Scientist: The target is a bacterial single-strand binding protein: MKQEMMNINANLVAEPIFSSFEKDGETVEVVNFALVKKYGKGKEYINCAAYGEKVETAKDFVKGDLIHIFGYFKEREKDGKTYKNFLVKSYNKIEKKENKEEE

The starting nanobody is: QVQLVETGGGLVQPGGSLRLSCAASGFTVKHNLMGWARQVPGKGLEWVSRIQAIGRTYYQDSVKGRFTISRDNAKSTVYLQMNSLKPEDTAVYYCAKITLEGGKYQYLWGQGTQVTVSS

Predicted structure:
């Protein structure tokens, strides 16, 4: 299995969705979020997933935030449909240092 | 089969209180983003409140401080406690399960419950 690691900067579409599931008696935390990157007259949406303790980073994300993601694309099949998700290895919000938002 | 059923609506005077319930089946409430929306007469559907799997809650400004979303995971039920009700809160209230697919929010709605706030 070959994986191409990529760095992408793109804007958050909407608040992230936090969920979880059980695996082998353990609760696995998940965050899903979508980014948008504009190309001329078009748009590209990137569906992202992060797992476990990595979900913490997304808890302060706000719609429109510029997000850097590092990871790889992986295809997933569900209900006869193929989905392409970006599996996040690391990520961060790119912030302006002034005018930090309180709450 | 995934299903949401709202109950608890009714007629109440201004200043009164109601508690809406949303019984969920076919999935685990605690693992999902859940919410309430309402259809105000003559207007479109507007969101009211959401609760994330991690427990974080969100409210529309017009209901903040008066409405409280909560859940009982053992009963697979989401609640909306509505206090200090006003005539403008009159609407059909819908429970929703909310997911993100293809960069877009997807909603599974219940059938709704009528809330009428009138003298």
């Amino acid at each position: 299995m070959k994986q191409e690691m990529m760095n992408i900067n793109a804007n958050l579409v909407a608040e992230p969705i936090f969920s979880s599931f059980e695996k082998d008696g353990e609760t696995v935390e998940v965050v899903n979020f979508a980014l948008v990157k504009k190309y001329g007259k078009g748009k590209e949406y990137i569906n992202c997933a992060a797992y476990g303790e990595k979900v913490e980073t997304a808890k302060d994300f706000v719609k429109g935030d510029l997000i850097h993601i590092f990871g790889y694309f992986k295809e997933r099949e569900k209900d006869g449909k193929t989905y392409k998700n970006f599996l996040v290895k690391s990520y961060n919000k790119i912030e302006k240092k002034e005018n930090k938002e309180e709450e | 089969q995934v299903q949401l059923v709202e109950t608890g609506g009714g007629l109440v005077q201004p200043g009164g209180s109601l508690r809406l319930s949303c019984a969920a089946s076919g999935f685990t409430v605690k693992h999902n983003l859940m919410g309430w929306a309402r259809q105000v007469p003559g207007k479109g559907l507007e969101w009211v409140s959401r609760i994330q799997a991690i427990g974080r809650t969100y409210y529309q400004d017009s209901v903040k401080g008066r409405f409280t979303i909560s859940r009982d995971n053992a009963k697979s039920t989401v609640y909306l406690q509505m206090n200090s009700l006003k005539p403008e809160d009159t609407a059909v209230y819908y429970c929703a399960k909310i997911t993100l697919e293809g960069g877009k929010y997807q909603y599974l709605w219940g059938q709704g419950t009528q809330v009428t706030v009138s003298s």

Colleague: All structures and changes in binding here are computed predictions, not laboratory measurements.

Scientist: Numbering each chain sequentially, what does Q52Y+I54E+Y105I do to the binder?

Colleague: It is predicted to destabilize the complex greatly. In the starting CDR2, Gln52 hydrogen-bonds to target Glu15 and the backbone of Pro16 and Phe18, while Ile54 rests against Phe18 and Lys59. Tyr105 in CDR3 bonds to the target's Glu15 backbone. The mutant cannot be placed reliably, and no single edit can be blamed.

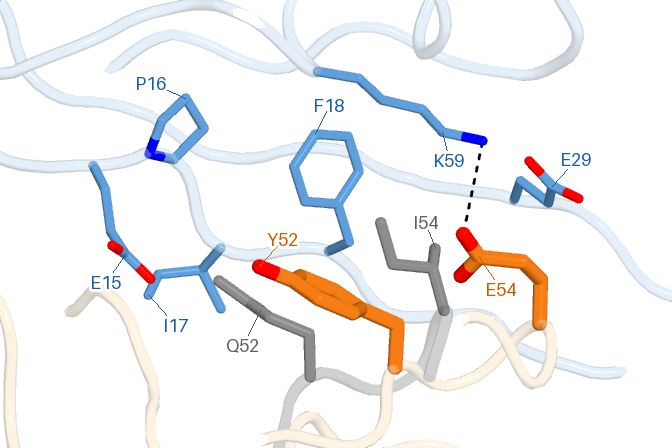
Q52Y+I54E near target Glu15, Phe18 and Lys59, with old side chains gray, new ones orange and target residues blue. In every panel, a dashed line is a polar contact in that particular model; the text follows the consensus of the predictions, so the two can differ.

Scientist: What about R50K+I54L+R56W, all in CDR2?

Colleague: The calculation strongly disfavors it. Besides changing Ile54, it replaces Arg50, which forms a salt bridge with target Glu15, and Arg56, which bonds to the target's Lys59 backbone. The new contacts are too uncertain to describe.

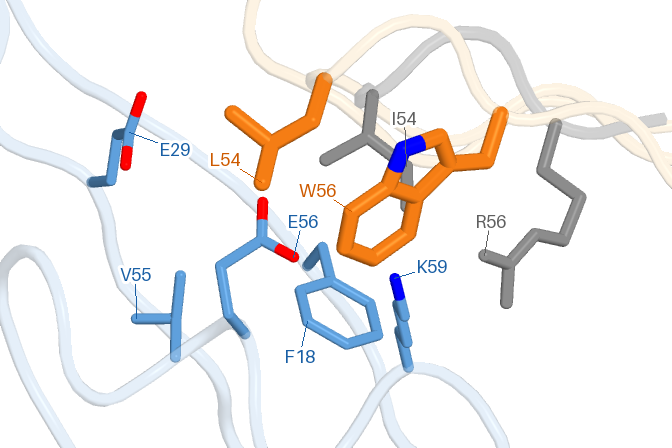
I54L+R56W near target Phe18, Glu56 and Lys59.

Scientist: And L33I alone, in CDR1?

Colleague: The modelled interaction gets much weaker. Leu33 lies against target Ile17, whereas the mutant finds no dependable position. Isoleucine is similarly hydrophobic but branches closer to the backbone, so shape probably matters here.

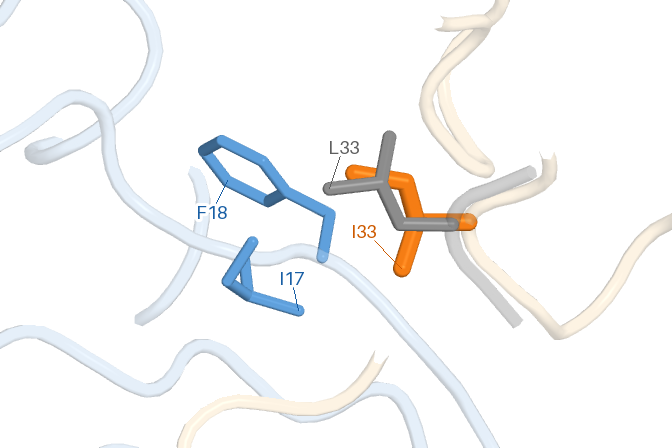
L33I beside target Ile17 and Phe18.

Scientist: How does T28N+L33F+R56K fare?

Colleague: It is predicted to strengthen binding greatly and becomes the working design. Phe33 keeps the contact with target Ile17, offering a broader surface. Lys56 trades the bond to target Lys59 for a salt bridge with Glu15, which binder Arg50 and Gln52 release. Position 28 has no lasting contact before or after, so the other edits are likelier contributors, though neither is isolated.

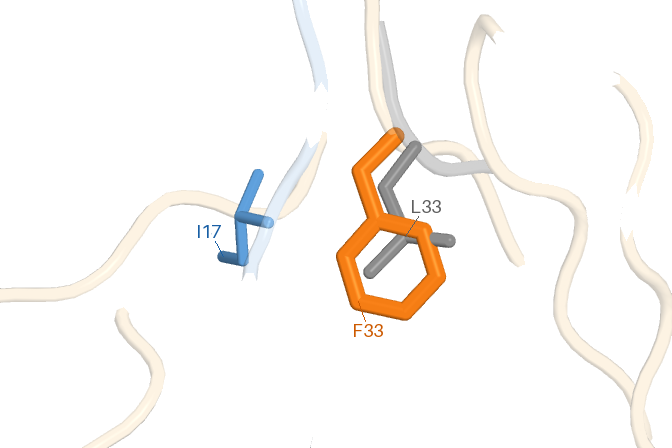
L33F beside target Ile17.

Scientist: What happens on adding I54Y?

Colleague: That is predicted to be helpful, and it is carried forward. Like isoleucine, Tyr54 sits against target Phe18 and Lys59. Its ring may cover the aromatic ring and the lysine's hydrocarbon stem more fully.

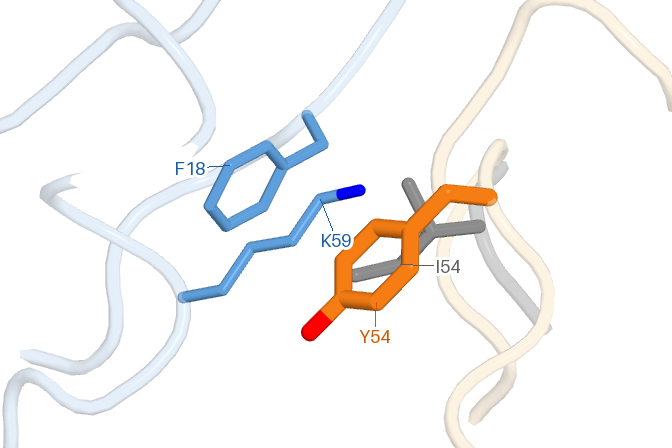
I54Y beside target Phe18 and Lys59.

Scientist: And another tyrosine nearby, Q52Y?

Colleague: It is predicted to be very harmful. Gln52 bonds to the backbone of target Pro16 and Phe18, and with tyrosine no clear binding arrangement emerges. A bulky ring probably cannot replace an amide that both donates and accepts hydrogen bonds.

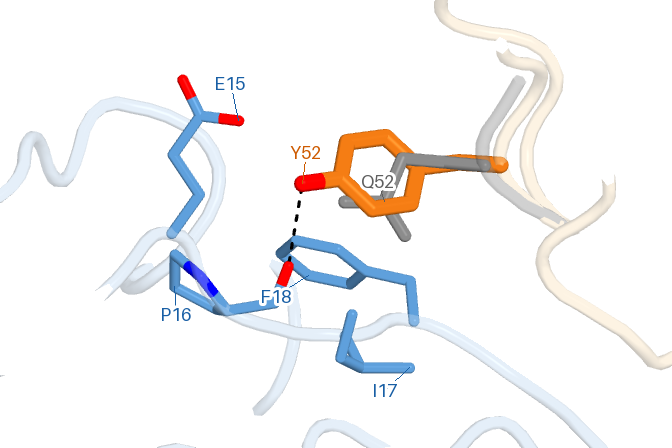
Q52Y beside target Glu15 through Phe18.

Scientist: What does Y54L+I98F+Y105M do?

Colleague: Predicted binding weakens sharply. It removes the Tyr54 ring and the Tyr105 hydroxyl, and enlarges CDR3's Ile98, which only grazes target Ile17. Without a trustworthy placement, their effects remain unclear.

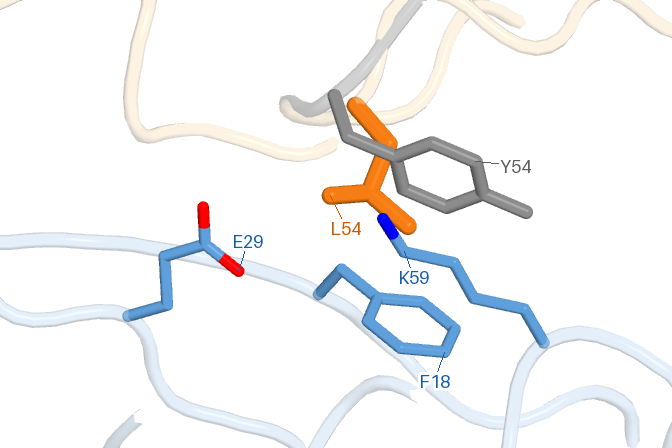
Y54L laid onto the earlier design's pose, near target Phe18, Glu29 and Lys59.

Scientist: How about A53Y+G102L+Y105N?

Colleague: This mutant is heavily disfavored by the calculation. Binder Ala53 sits against target Ser19, Gly102 brushes Asn47, and Tyr105 covers Ala14 and Ile17. Crowding at the small residues or loss of the ring could be responsible, but the new geometry is unresolved.

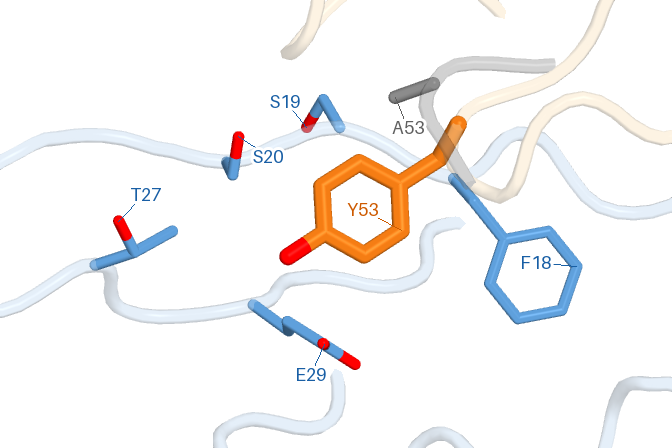
A53Y laid onto the earlier design's pose, near target Phe18, Ser19 and Ser20.

Scientist: What comes of K56D+Y58H+Y105F?

Colleague: The modelled interaction gets far weaker. Asp56 loses the salt bridge to target Glu15, whose charge it now shares. Phe105 still covers target Ala14 and Ile17 but lacks the hydroxyl for the backbone bond. His58 preserves Tyr58's hydrogen bond to Glu15, and binder Arg50 and Gln52 regain that glutamate, apparently without making up the losses.

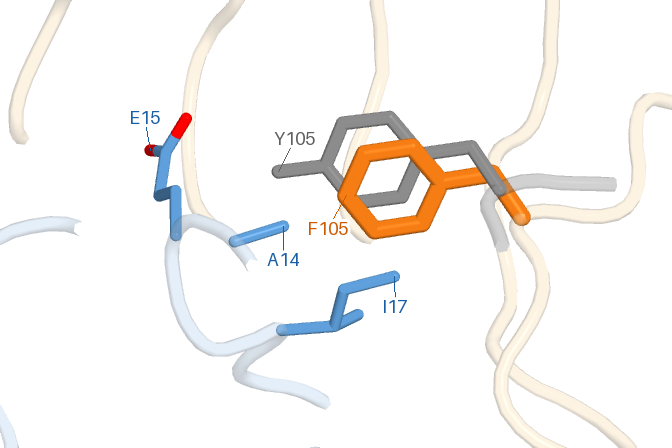
Y105F beside target Ala14, Glu15 and Ile17.

Scientist: And F33N by itself?

Colleague: It is predicted to weaken binding. Asn33 still meets target Ile17, while binder Arg50 regains Glu15 and Gly103 bonds to target Asn47. A small polar amide is presumably a poorer partner for isoleucine than a phenyl ring.

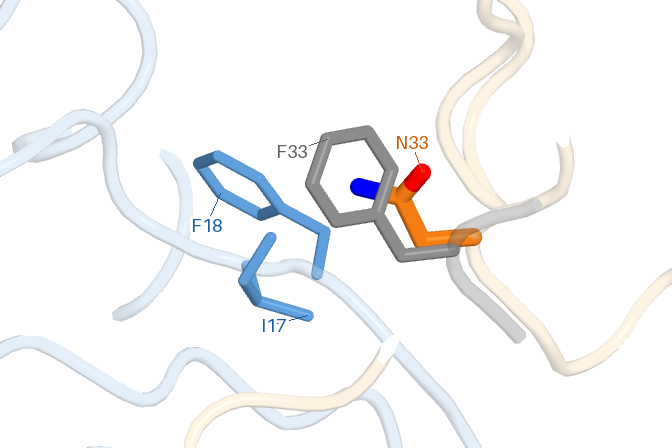
F33N beside target Ile17 and Phe18.

Scientist: What about Y54V+G102T+Y105R?

Colleague: It is predicted to destabilize the complex severely, leaving no credible placement. The binder gives up the rings facing target Phe18 and Ile17, a plausible cost, although the threonine's effect cannot be separated out.

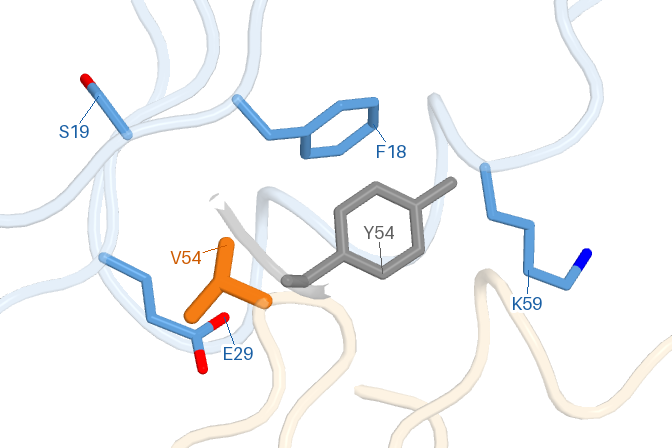
Y54V near target Phe18, Ser19 and Lys59.

Scientist: How does T99W+G102Y+K104Q, all in CDR3, turn out?

Colleague: The calculation favors it, and it becomes the working design. Where glycine only skimmed target Asn47, Tyr102 nestles against Glu75, Arg76, Tyr83, Lys84 and Asn85. Gln104 reaches target Tyr83, where lysine had no steady partner, and Trp99 stays marginal, like the threonine. The binder also shifts, its His31 moving its hydrogen bonds from target Ser20 to Ser19 and Glu29. The added surface may explain the gain, but credit belongs to the set.

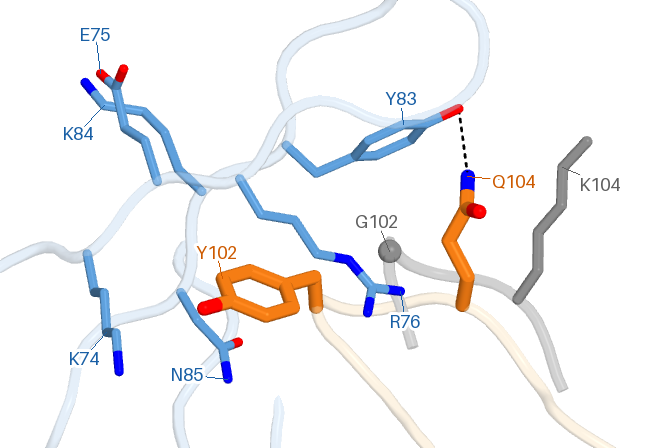
G102Y+K104Q near target Glu75, Arg76 and Tyr83, with the old binder laid onto the new pose.

Scientist: What does N32S+Y54F+K56N do from there?

Colleague: It is predicted to be highly harmful. Binder Asn32 hydrogen-bonds to target Ser20, Tyr54 touches Phe18, and Lys56 pairs with Glu15. Shorter reach and lost charge may matter, but the mutant's contacts are uncertain, so this says little about the Tyr54 hydroxyl.

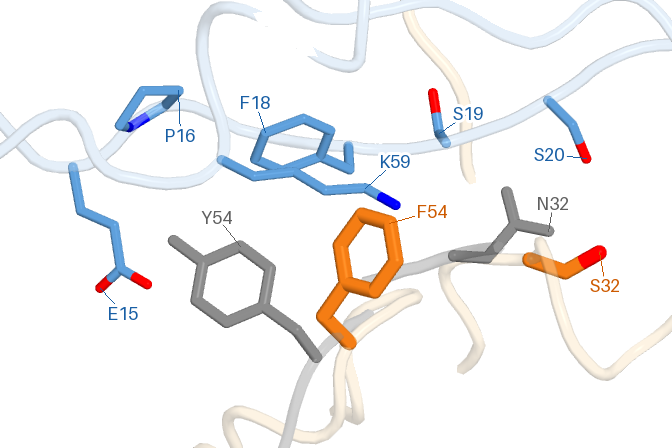
N32S+Y54F near target Phe18, Ser19 and Ser20.

Scientist: And F33I+Y54Q+K56R?

Colleague: The modelled interaction becomes much weaker, with no settled arrangement. Phe33 had both covered target Ile17 and shared a backbone hydrogen bond with Phe18. Isoleucine already fared badly at this position alone, though losing the Tyr54 ring or altering the Lys56 salt bridge could contribute.

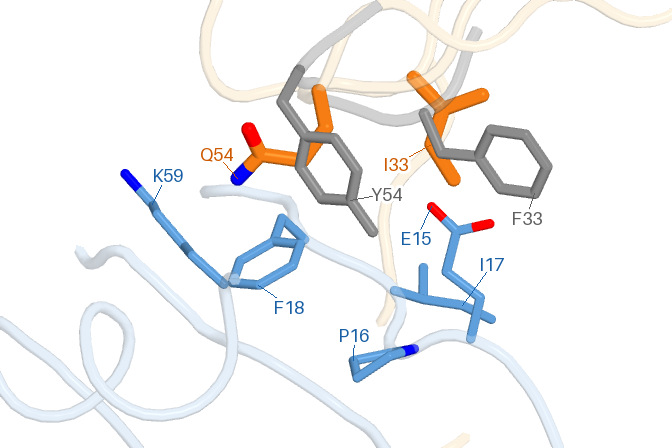
F33I+Y54Q near target Ile17, Phe18 and Lys59.

Scientist: What happens with H31F+N32L+K56E?

Colleague: The calculation disfavors it by a wide margin. The hydrophobic CDR1 replacements cannot make the side-chain hydrogen bonds of His31 and Asn32 to target Glu29 and Ser20, and Glu56 might repel target Glu15. That is inference, since the mutant has no reliable fit.

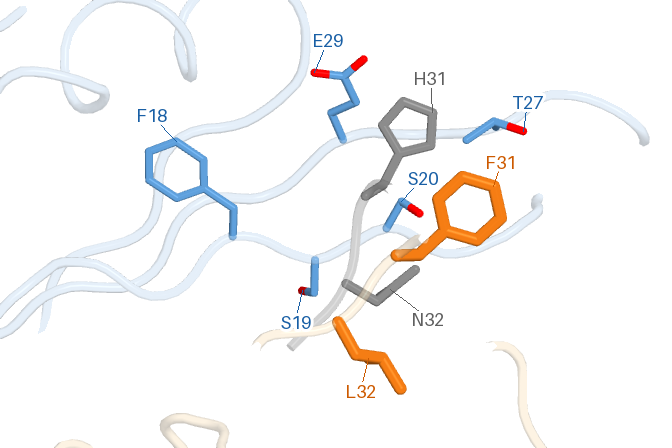
H31F+N32L near target Ser19, Ser20 and Glu29.

Scientist: How about F33R+K56R+L100Q?

Colleague: It is predicted to destabilize the complex. Arg33 keeps only glancing contact with target Ile17 and Phe18, and Arg56 loses the Glu15 salt bridge despite its positive charge. In CDR3, Gln100 retains leucine's contacts with target Ile17 and Asn32. New contacts from binder Gln52, Ala53 and Tyr105 apparently do not compensate.

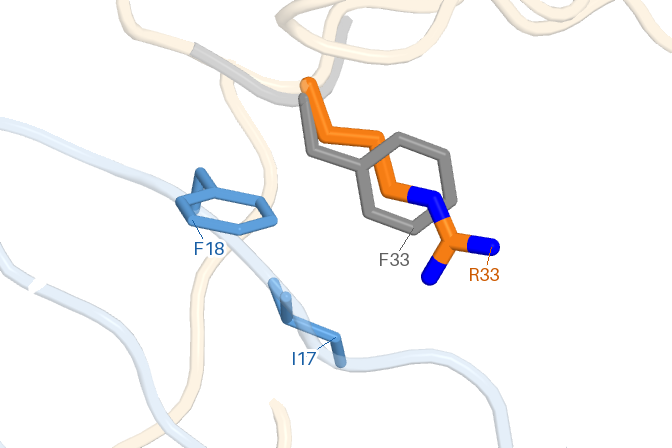
F33R beside target Ile17 and Phe18.

Scientist: Which design comes out best overall?

Colleague: The one carrying T28N+L33F+I54Y+R56K+T99W+G102Y+K104Q, which has a confidently modelled interface and is predicted to bind far more strongly than the start: QVQLVETGGGLVQPGGSLRLSCAASGFNVKHNFMGWARQVPGKGLEWVSRIQAYGKTYYQDSVKGRFTISRDNAKSTVYLQMNSLKPEDTAVYYCAKIWLEYGQYQYLWGQGTQVTVSS

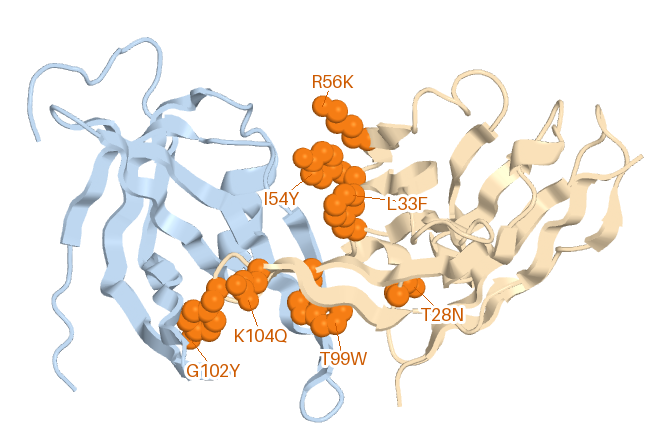
The final complex, with the target pale blue, the binder pale orange and side chains that differ from the start as orange spheres.

Scientist: So what does this target want from a binder?

Colleague: The predictions favor aromatic contacts and precise polar bonds along target Glu15 to Ser20. Single edits support Phe33 against target Ile17, Tyr54 against Phe18, and Gln52 bonding to the target backbone. Combined edits suggest keeping Lys56 for target Glu15, which binder Tyr58 also engages, and polar His31 and Asn32 for target Ser19, Ser20 and Glu29. In CDR3, they favor the set that brings aromatic Tyr102 and neutral Gln104 to the patch around target Tyr83, with binder Glu101 pairing with target Arg76.

The predictions argue against isoleucine or polar residues at binder position 33, a bulky ring at 52 and, less directly, acids at 56 or non-aromatic residues at 54. Every mutant replacing Tyr105 is also disfavored, though always alongside other edits, so keeping it is the cautious choice.